# Editing a nanobody against a peptidase M60 domain-containing protein

The target, a peptidase M60 domain-containing protein or one domain of it: MNGLILHEVGHAYQAEFGVLHRNITVPADYYLWKLFIEGVAMVFEQETVGKTDYYHQDKNGWKTWCEENLHFIATSFEADRHIMTKESQRYFGDLVHFDGYPDTGYYLGTRFVRFLMNTSGFDEIIHFDVETVNTYFQKYLSE

The starting nanobody, numbered sequentially along its chain: EVQLVESGGGLVQAGGSLRLSCVASGIISKNGLMAWYRQPPGNERDWVATIFKDMEYYADSVKGRFTVSRDNAKNTLYLQMNSLEPEDTATYYCWDMNNRIWGQGTLVTVSS

Co-folded model of the target and the binder:
């Protein structure tokens, strides 16, 4: 699975040339951070493949559904991150589903990091702290 | 600015081997991410292999046949291609992620 390999390389790149691991104890910030780092890895995949709409998760209409429902996913995530737990979260992983679709957090994270790239370079973005990420995420939600 | 120049492409029969080189002009990161891509005739550019620090990553289609390596003293990235198949026919490109630059490519043709 070339996409999965490139995803992990994206995390390794962020760890080497930016910041991947932060000690985040507030759950809402933890899940926002997870959204961000997974979005960075997804954008890394897309830049590496050379297609800005590439998602290795795309099966059975997943990409189209996520695109059509992006606002719903984004506003739900913002609300949920303040109350969700490892057991109740429905955005990251094959075994959880948002409206019947897995990995919707990877789609949202990608679109969010693309939003960041409108004003910041990729090598700058991978240095952001969670406070900066949250500031931009609030701006993103208001789009 | 860093420039990348690929060489070593050519015509080879199926089952054969080639070694591609990508020489960087300018300073490249010793731990940086460099990669090989290929563009088959009439198709999209595909990822082939990546080297990052001491780690090597390979596309499924080339795993076990291709080896990526680098010589930091020579600012050179290599791709050793063994057991070549006609499906490996493509223009091969070198990529430097840290500098965001592509080489101009070297053509590999594998004949049956």
């Amino acid at each position: 699975m070339n996409g999965l390999i490139l995803h992990e390389v994206g995390h390794a790149y962020q760890a080497e040339f930016g910041v991947l691991h932060r000690n985040i104890t507030v759950p809402a910030d933890y899940y926002l951070w997870k959204l961000f780092i997974e979005g960075v890895a997804m954008v890394f995949e897309q830049e590496t493949v050379g297609k800005t709409d590439y998602y290795h998760q795309d099966k059975n209409g997943w990409k189209t559904w996520c695109e059509e429902n992006l606002h719903f996913i984004a506003t739900s995530f913002e609300a949920d991150r303040h109350i969700m737990t490892k057991e109740s979260q429905r955005y990251f992983g094959d075994l959880v589903h948002f409206d019947g679709y897995p990995d919707t957090g990877y789609y949202l994270g990608t679109r969010f990091v693309r939003f960041l790239m409108n004003t910041s370079g990729f090598d700058e973005i991978i240095h952001f702290d969670v406070e900066t990420v949250n500031t931009y995420f609030q701006k993103y939600l208001s789009e | 600015e860093v420039q990348l120049v690929e060489s070593g492409g050519g015509l080879v029969q199926a089952g054969g081997s080639l070694r591609l080189s990508c020489v960087a002009s300018g300073i490249i990161s010793k731990n940086g991410l460099m990669a090989w891509y290929r563009q088959p005739p009439g198709n999209e550019r595909d990822w082939v292999a990546t080297i990052f620090k001491d780690m090597e990553y390979y596309a499924d289609s080339v795993k076990g046949r291709f080896t990526v390596s680098r010589d930091n003293a020579k600012n050179t990235l290599y791709l050793q291609m063994n057991s070549l198949e006609p499906e490996d026919t493509a223009t091969y490109y070198c990529w430097d992620m840290n500098n965001r630059i592509w080489g101009q490519g070297t053509l590999v043709t594998v004949s049956s």

All structures and binding outcomes here are computed predictions, and none comes from an assay.

1. If R100Y is made in the binder, would you expect stronger or weaker binding than the start, our first reference? Weaker, by prediction. Arg100, in the CDR3 loop, forms a salt bridge with the target's Glu47. Tyrosine has no positive charge to offer, which may be why the variant cannot be placed confidently on the target.

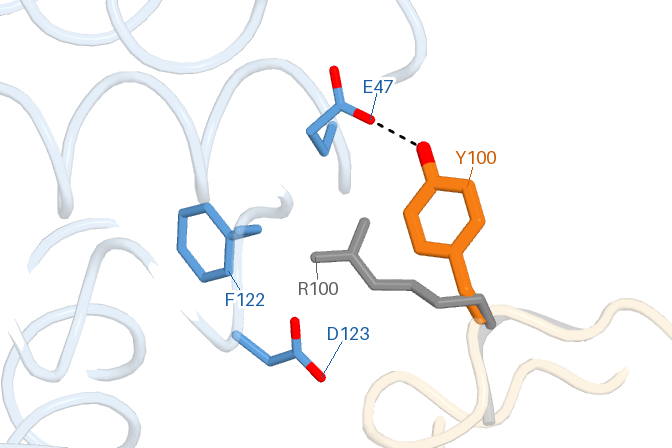
R100Y near the target's Glu47, Phe122 and Asp123, with the old side chain gray, the new one orange and target residues blue. Only one of the repeated predictions is pictured each time, with dashes for its possible hydrogen bonds; a bond that most other predictions lack is treated as absent in the text.

2. Could G32A weaken the interaction? Unlikely; it is predicted to stay similar. Gly32 in CDR1 grazes the target's Phe17, while alanine makes no steady contact. The binder's Asn31 gains packing and a hydrogen bond with the target's Glu16, and Arg100 gains a salt bridge with the target's Asp123. These bring no net benefit, so the reference stands.

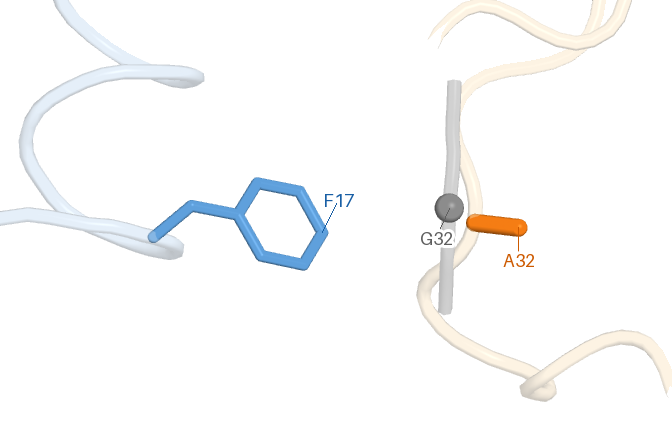
G32A beside the target's Phe17.

3. Does Y58F bring about stronger binding than the reference? No; predicted binding is about equal. With or without its hydroxyl, this CDR2 residue only brushes the target's Ile5, so the hydroxyl seems to matter little. Tyr58 stays.

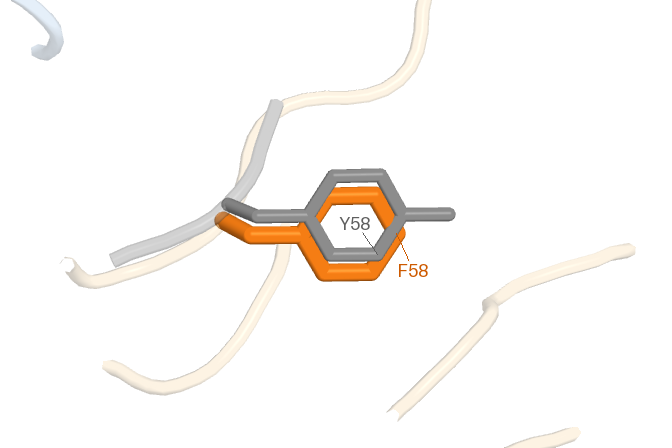
Y58F, with no target residue close enough to draw.

4. Is the L33W variant worse at binding than the reference? Yes, it is predicted to be far worse. Leu33 in CDR1 rests against the target's Tyr13 and Phe44. Tryptophan is also hydrophobic, but its double ring is probably too bulky for this spot, and no reliable binding arrangement emerges.

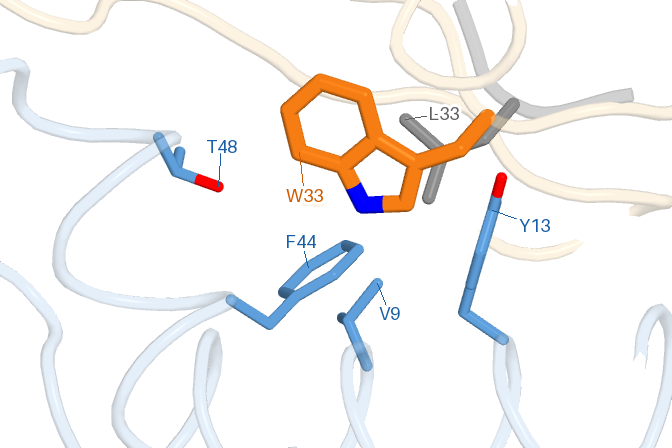
L33W among the target's Val9, Tyr13, Phe44 and Thr48.

5. With F52D/N98W, would you call the result a stronger or weaker binder? Much weaker, as modelled. Phe52 in CDR2 lies against the target's Ala12, Tyr13, Glu16 and Phe17, while Asn98 in CDR3 hydrogen-bonds to that tyrosine and touches Phe17. The variant has no dependable placement. Aspartate brings a negative charge near Glu16 and tryptophan replaces a small polar side chain, so either edit could be responsible.

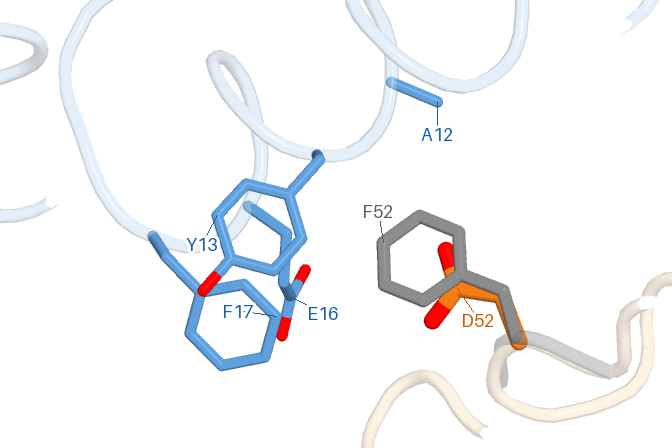
F52D, laid onto the earlier design's pose, with the target's Ala12, Tyr13, Glu16 and Phe17.

6. Could K53R/Y57F weaken the interaction? Yes, the prediction is that it does. In CDR2, Lys53 lies along the target's Glu16 and forms a salt bridge with it, and Tyr57 covers the target's Ile5 and Val9. The edits preserve the charge and the ring respectively, yet the complex becomes uncertain. The contacts do not explain why, or which edit matters.

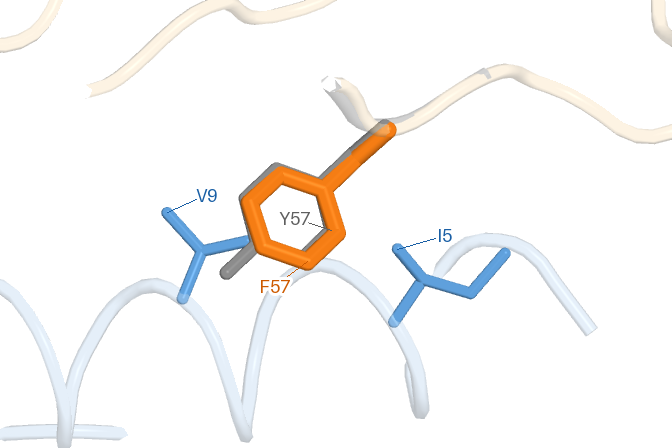
Y57F, laid onto the earlier design's pose, with the target's Ile5 and Val9.

7. Does F52R/M97V bring about stronger binding? No, predicted binding weakens sharply, and the binder's position is left unresolved. Arginine replaces the Phe52 ring with a charge on a largely nonpolar patch. Valine may be too short to reach the target's Tyr13, Phe44 and Phe122, which Met97 in CDR3 contacts. The two effects cannot be separated.

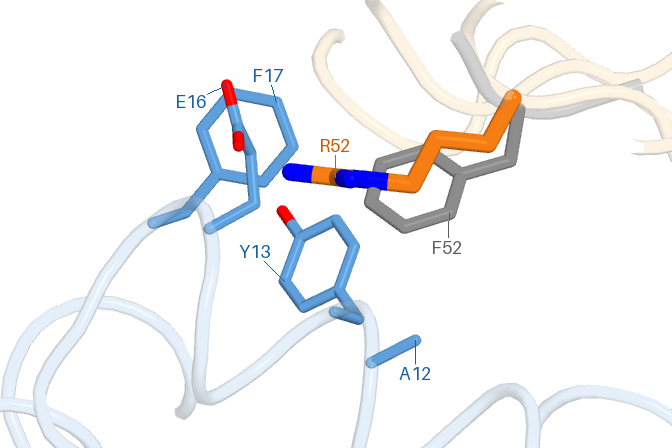
F52R, laid onto the earlier design's pose, with the target's Ala12, Tyr13, Glu16 and Phe17.

8. Is the G32R/M97F variant worse at binding than the reference? No, it is predicted to be better. Phe97 meets the same target residues as methionine, Tyr13, Phe44 and Phe122, and a ring plausibly fits well among these aromatics. Arg32 holds no steady contact where glycine skimmed the target's Phe17, and the binder's Asn31 gains a hydrogen bond to the target's Glu16. Neither edit is tested alone, so they share the credit and enter the new reference together.

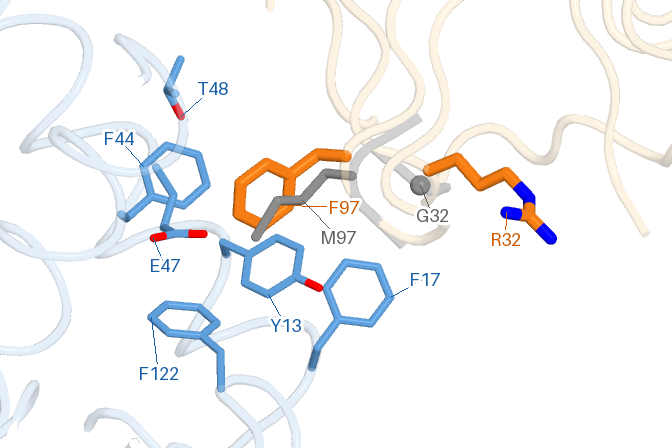
M97F and G32R with the target's Tyr13, Phe17, Phe44, Glu47, Thr48 and Phe122.

9. If F52P is made, would you expect a stronger or weaker binder? Far weaker, in the prediction, with no convincing fit to the target. Proline probably cannot span the target's Ala12, Tyr13, Glu16 and Phe17 as phenylalanine does, and its constrained backbone may distort CDR2.

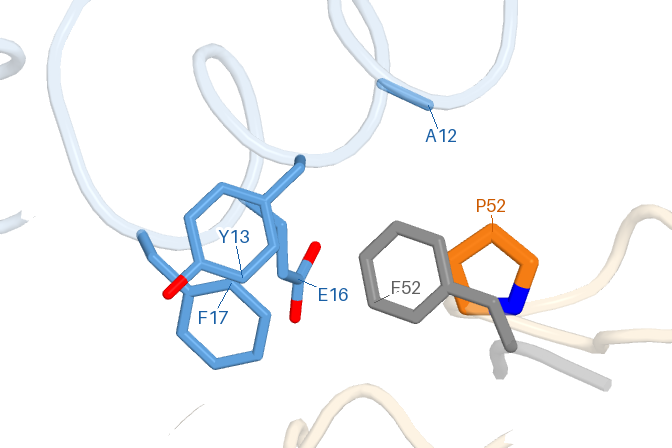
F52P facing the target's Ala12, Tyr13, Glu16 and Phe17.

10. Could L33P weaken the interaction? Yes, predicted binding drops steeply. In the current reference, Leu33 nestles against the target's Val9, Tyr13 and Phe44. Proline is shorter and lacks a backbone NH, so lost packing or an altered backbone could explain why the variant finds no settled position.

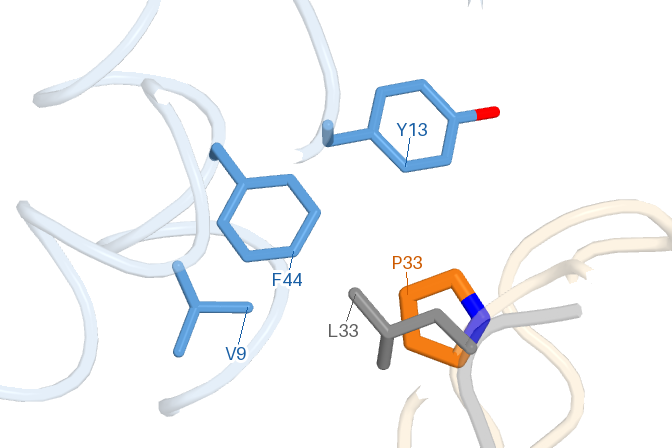
L33P near the target's Val9, Tyr13 and Phe44.

11. Does Y58N bring about stronger binding than the reference? Yes, stronger binding is predicted. Asparagine, like tyrosine, only skirts the target's Ile5, while the binder's framework residue Trp47 gains contact with the target's Thr48. The smaller side chain may let the binder settle differently, but its own contacts do not explain the gain. Y58N joins the reference.

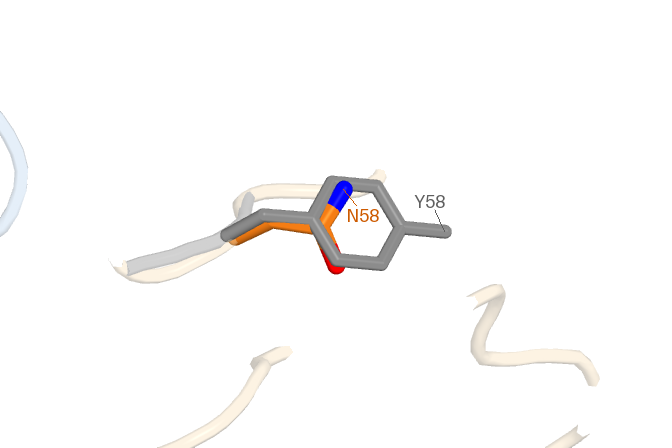
Y58N, with no target residue near enough to be shown.

12. Is the L33K variant worse at binding than the reference? Yes, far worse by prediction, and its placement is unreliable. Lysine puts a charge where leucine meets the target's Tyr13 and Phe44, and burying it there is probably costly. Together with tryptophan and proline, it suggests that this site selects for both shape and nonpolar character.

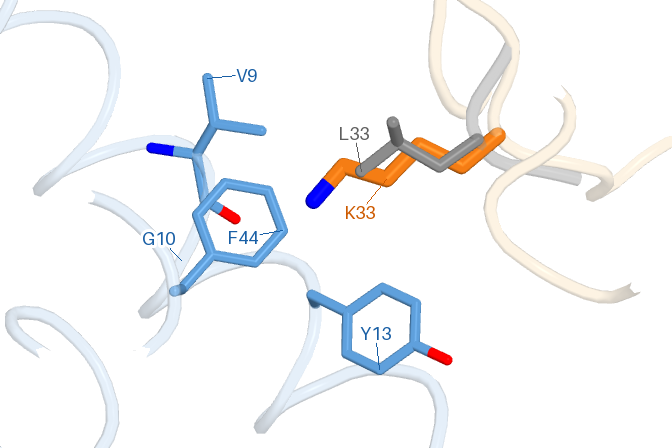
L33K, laid onto the earlier design's pose, with the target's Val9, Gly10, Tyr13 and Phe44.

13. With A59V/R100Y, would you call the result a stronger or weaker binder? Much weaker, as computed, with no trustworthy model of the complex. In this reference, Ala59 in CDR2 just reaches the target's Asn2, and Arg100 lightly touches the target's Tyr13, Phe122 and Asp123. Such faint contacts explain little. R100Y was unfavorable alone, but valine may add to the loss.

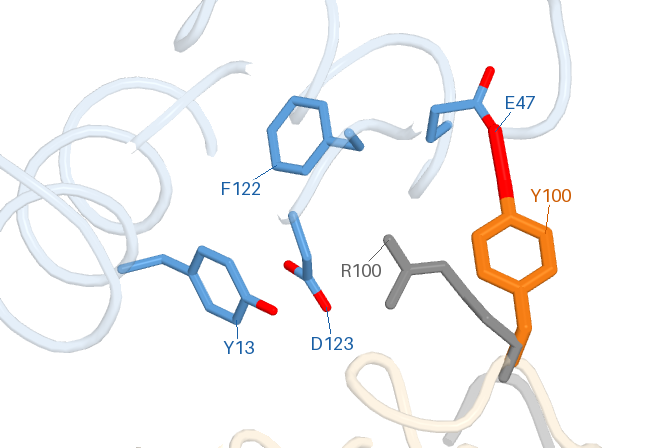
R100Y with the target's Tyr13, Glu47, Phe122 and Asp123.

14. Could F52Y weaken the interaction? Yes, it is predicted to weaken it greatly. One added hydroxyl leaves the binding arrangement in doubt. The Phe52 ring may fit so closely against the target's Ala12, Tyr13, Glu16 and Phe17 that an extra polar group has no room or no partner.

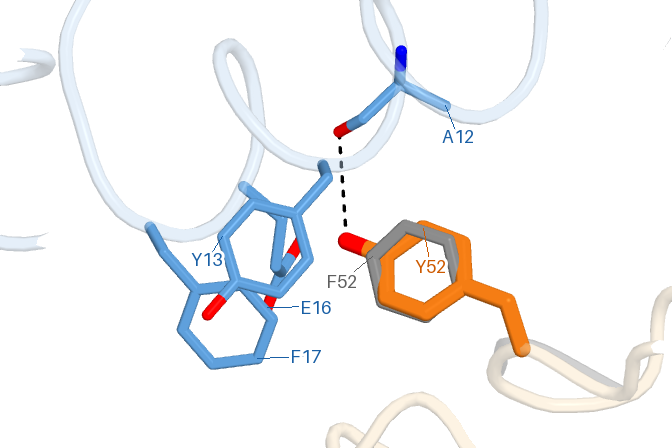
F52Y against the target's Ala12, Tyr13, Glu16 and Phe17.

15. Does T50N bring about stronger binding? No, modelled binding is far weaker, and the variant cannot be positioned with confidence. Thr50 in CDR2 makes only glancing contact with the target's Val9, too little to explain the loss. A more polar amide may suit this nonpolar neighborhood poorly, or may unsettle the binder itself.

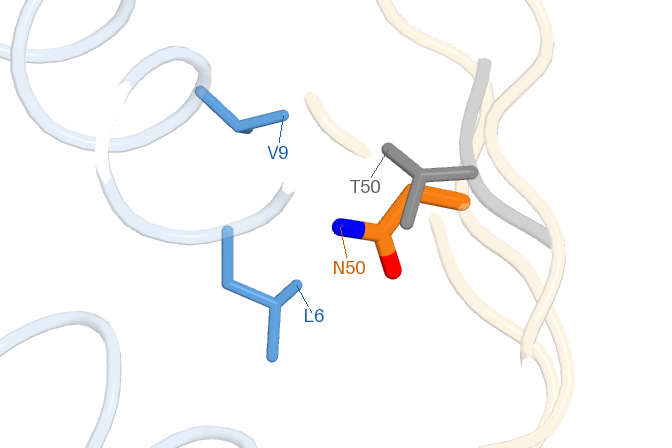
T50N near the target's Leu6 and Val9.

16. Is the K53P/A59M variant worse at binding than the reference? No, it is predicted to be roughly equivalent. Pro53 gives up lysine's salt bridge and most of its contact with the target's Glu16, while Met59, like alanine, hardly reaches the target's Asn2. The bridge appears dispensable, unless methionine somehow compensates. Neither edit is kept.

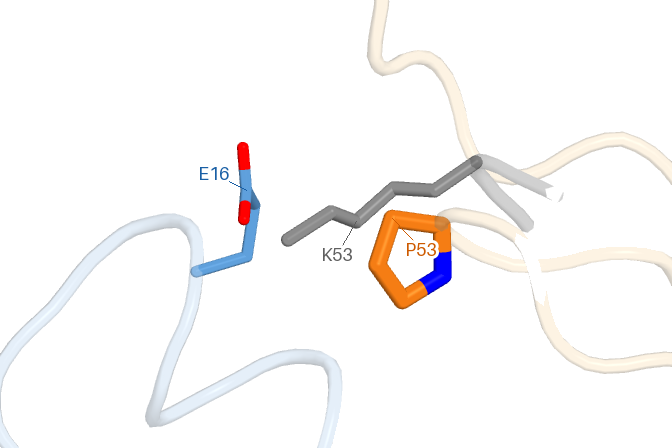
K53P beside the target's Glu16.

17. If Y57V is made, would you expect a stronger or weaker binder? Much stronger, by prediction. Tyr57 lies over the target's Ile5 and Val9, whereas valine fits against its Asn2, Ile5 and Leu6. The binder's Phe52 and Met55 now reach the target's Val9, and Met55 also meets the target's Ala12. The compact side chain may let CDR2 sit closer to this helix. That apparently outweighs the loss of packing by the binder's Asn31 and Tyr37 against the target's Phe17 and Thr48, and of a salt bridge from the binder's Glu44 to the target's Lys51. Y57V is kept.

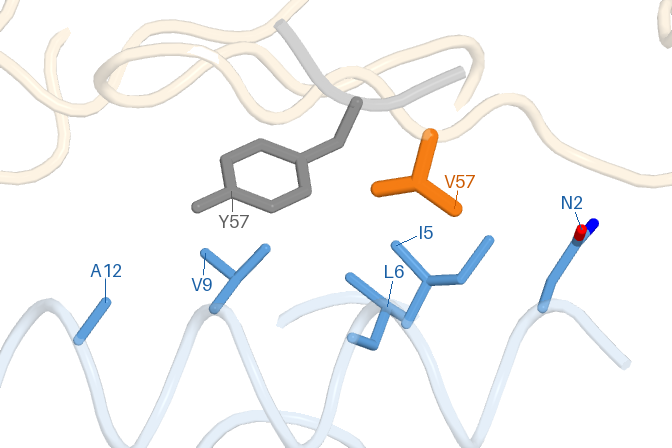
Y57V with the target's Asn2, Ile5, Leu6, Val9 and Ala12.

The best design overall carries G32R/Y57V/Y58N/M97F. It is predicted to bind far better than the start, with a confidently modelled interface.

Its sequence: EVQLVESGGGLVQAGGSLRLSCVASGIISKNRLMAWYRQPPGNERDWVATIFKDMEVNADSVKGRFTVSRDNAKNTLYLQMNSLEPEDTATYYCWDFNNRIWGQGTLVTVSS

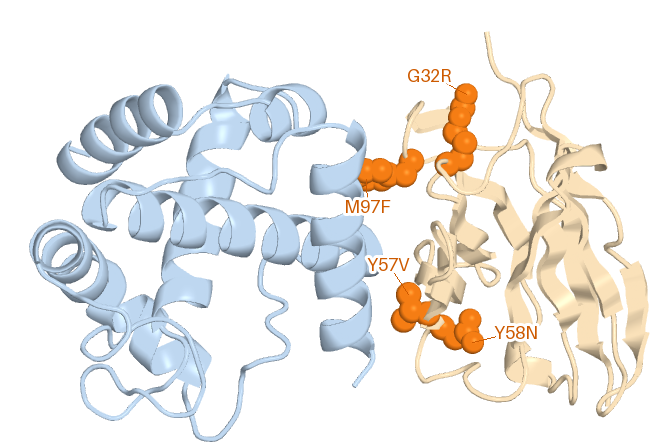
The final complex, with the target pale blue, the binder pale orange and side chains that differ from the start as orange spheres.

For this target, the predictions favor closely fitted nonpolar side chains against its helices. The binder's Leu33 covers the target's Val9, Tyr13 and Phe44, and Phe52 spans the target's Val9, Ala12, Tyr13, Glu16 and Phe17. Every variant that replaces either is predicted to be far weaker. Phenylalanine at binder position 97 suits the target's aromatic cluster of Tyr13, Phe44 and Phe122, though its benefit is seen only alongside Arg32. Smaller side chains are favored at two CDR2 positions: valine at 57, against the start of the target's first helix, and asparagine at 58, whose backbone hydrogen-bonds to the target's Asn2 in the final model. The binder's Met55 and Trp47 extend the nonpolar contact.

Polar contacts surround this core. The binder's Tyr37 hydrogen-bonds to the backbone of the target's Thr48, and its Asn31 and Lys53 engage the target's Glu16, although the lysine looks replaceable. Arginine is favored over tyrosine at binder position 100, where it ends up paired with the target's Asp123. The predictions argue against extra bulk, charge or proline at position 33, asparagine at 50, and any of the tested departures from phenylalanine at 52, even a single added hydroxyl.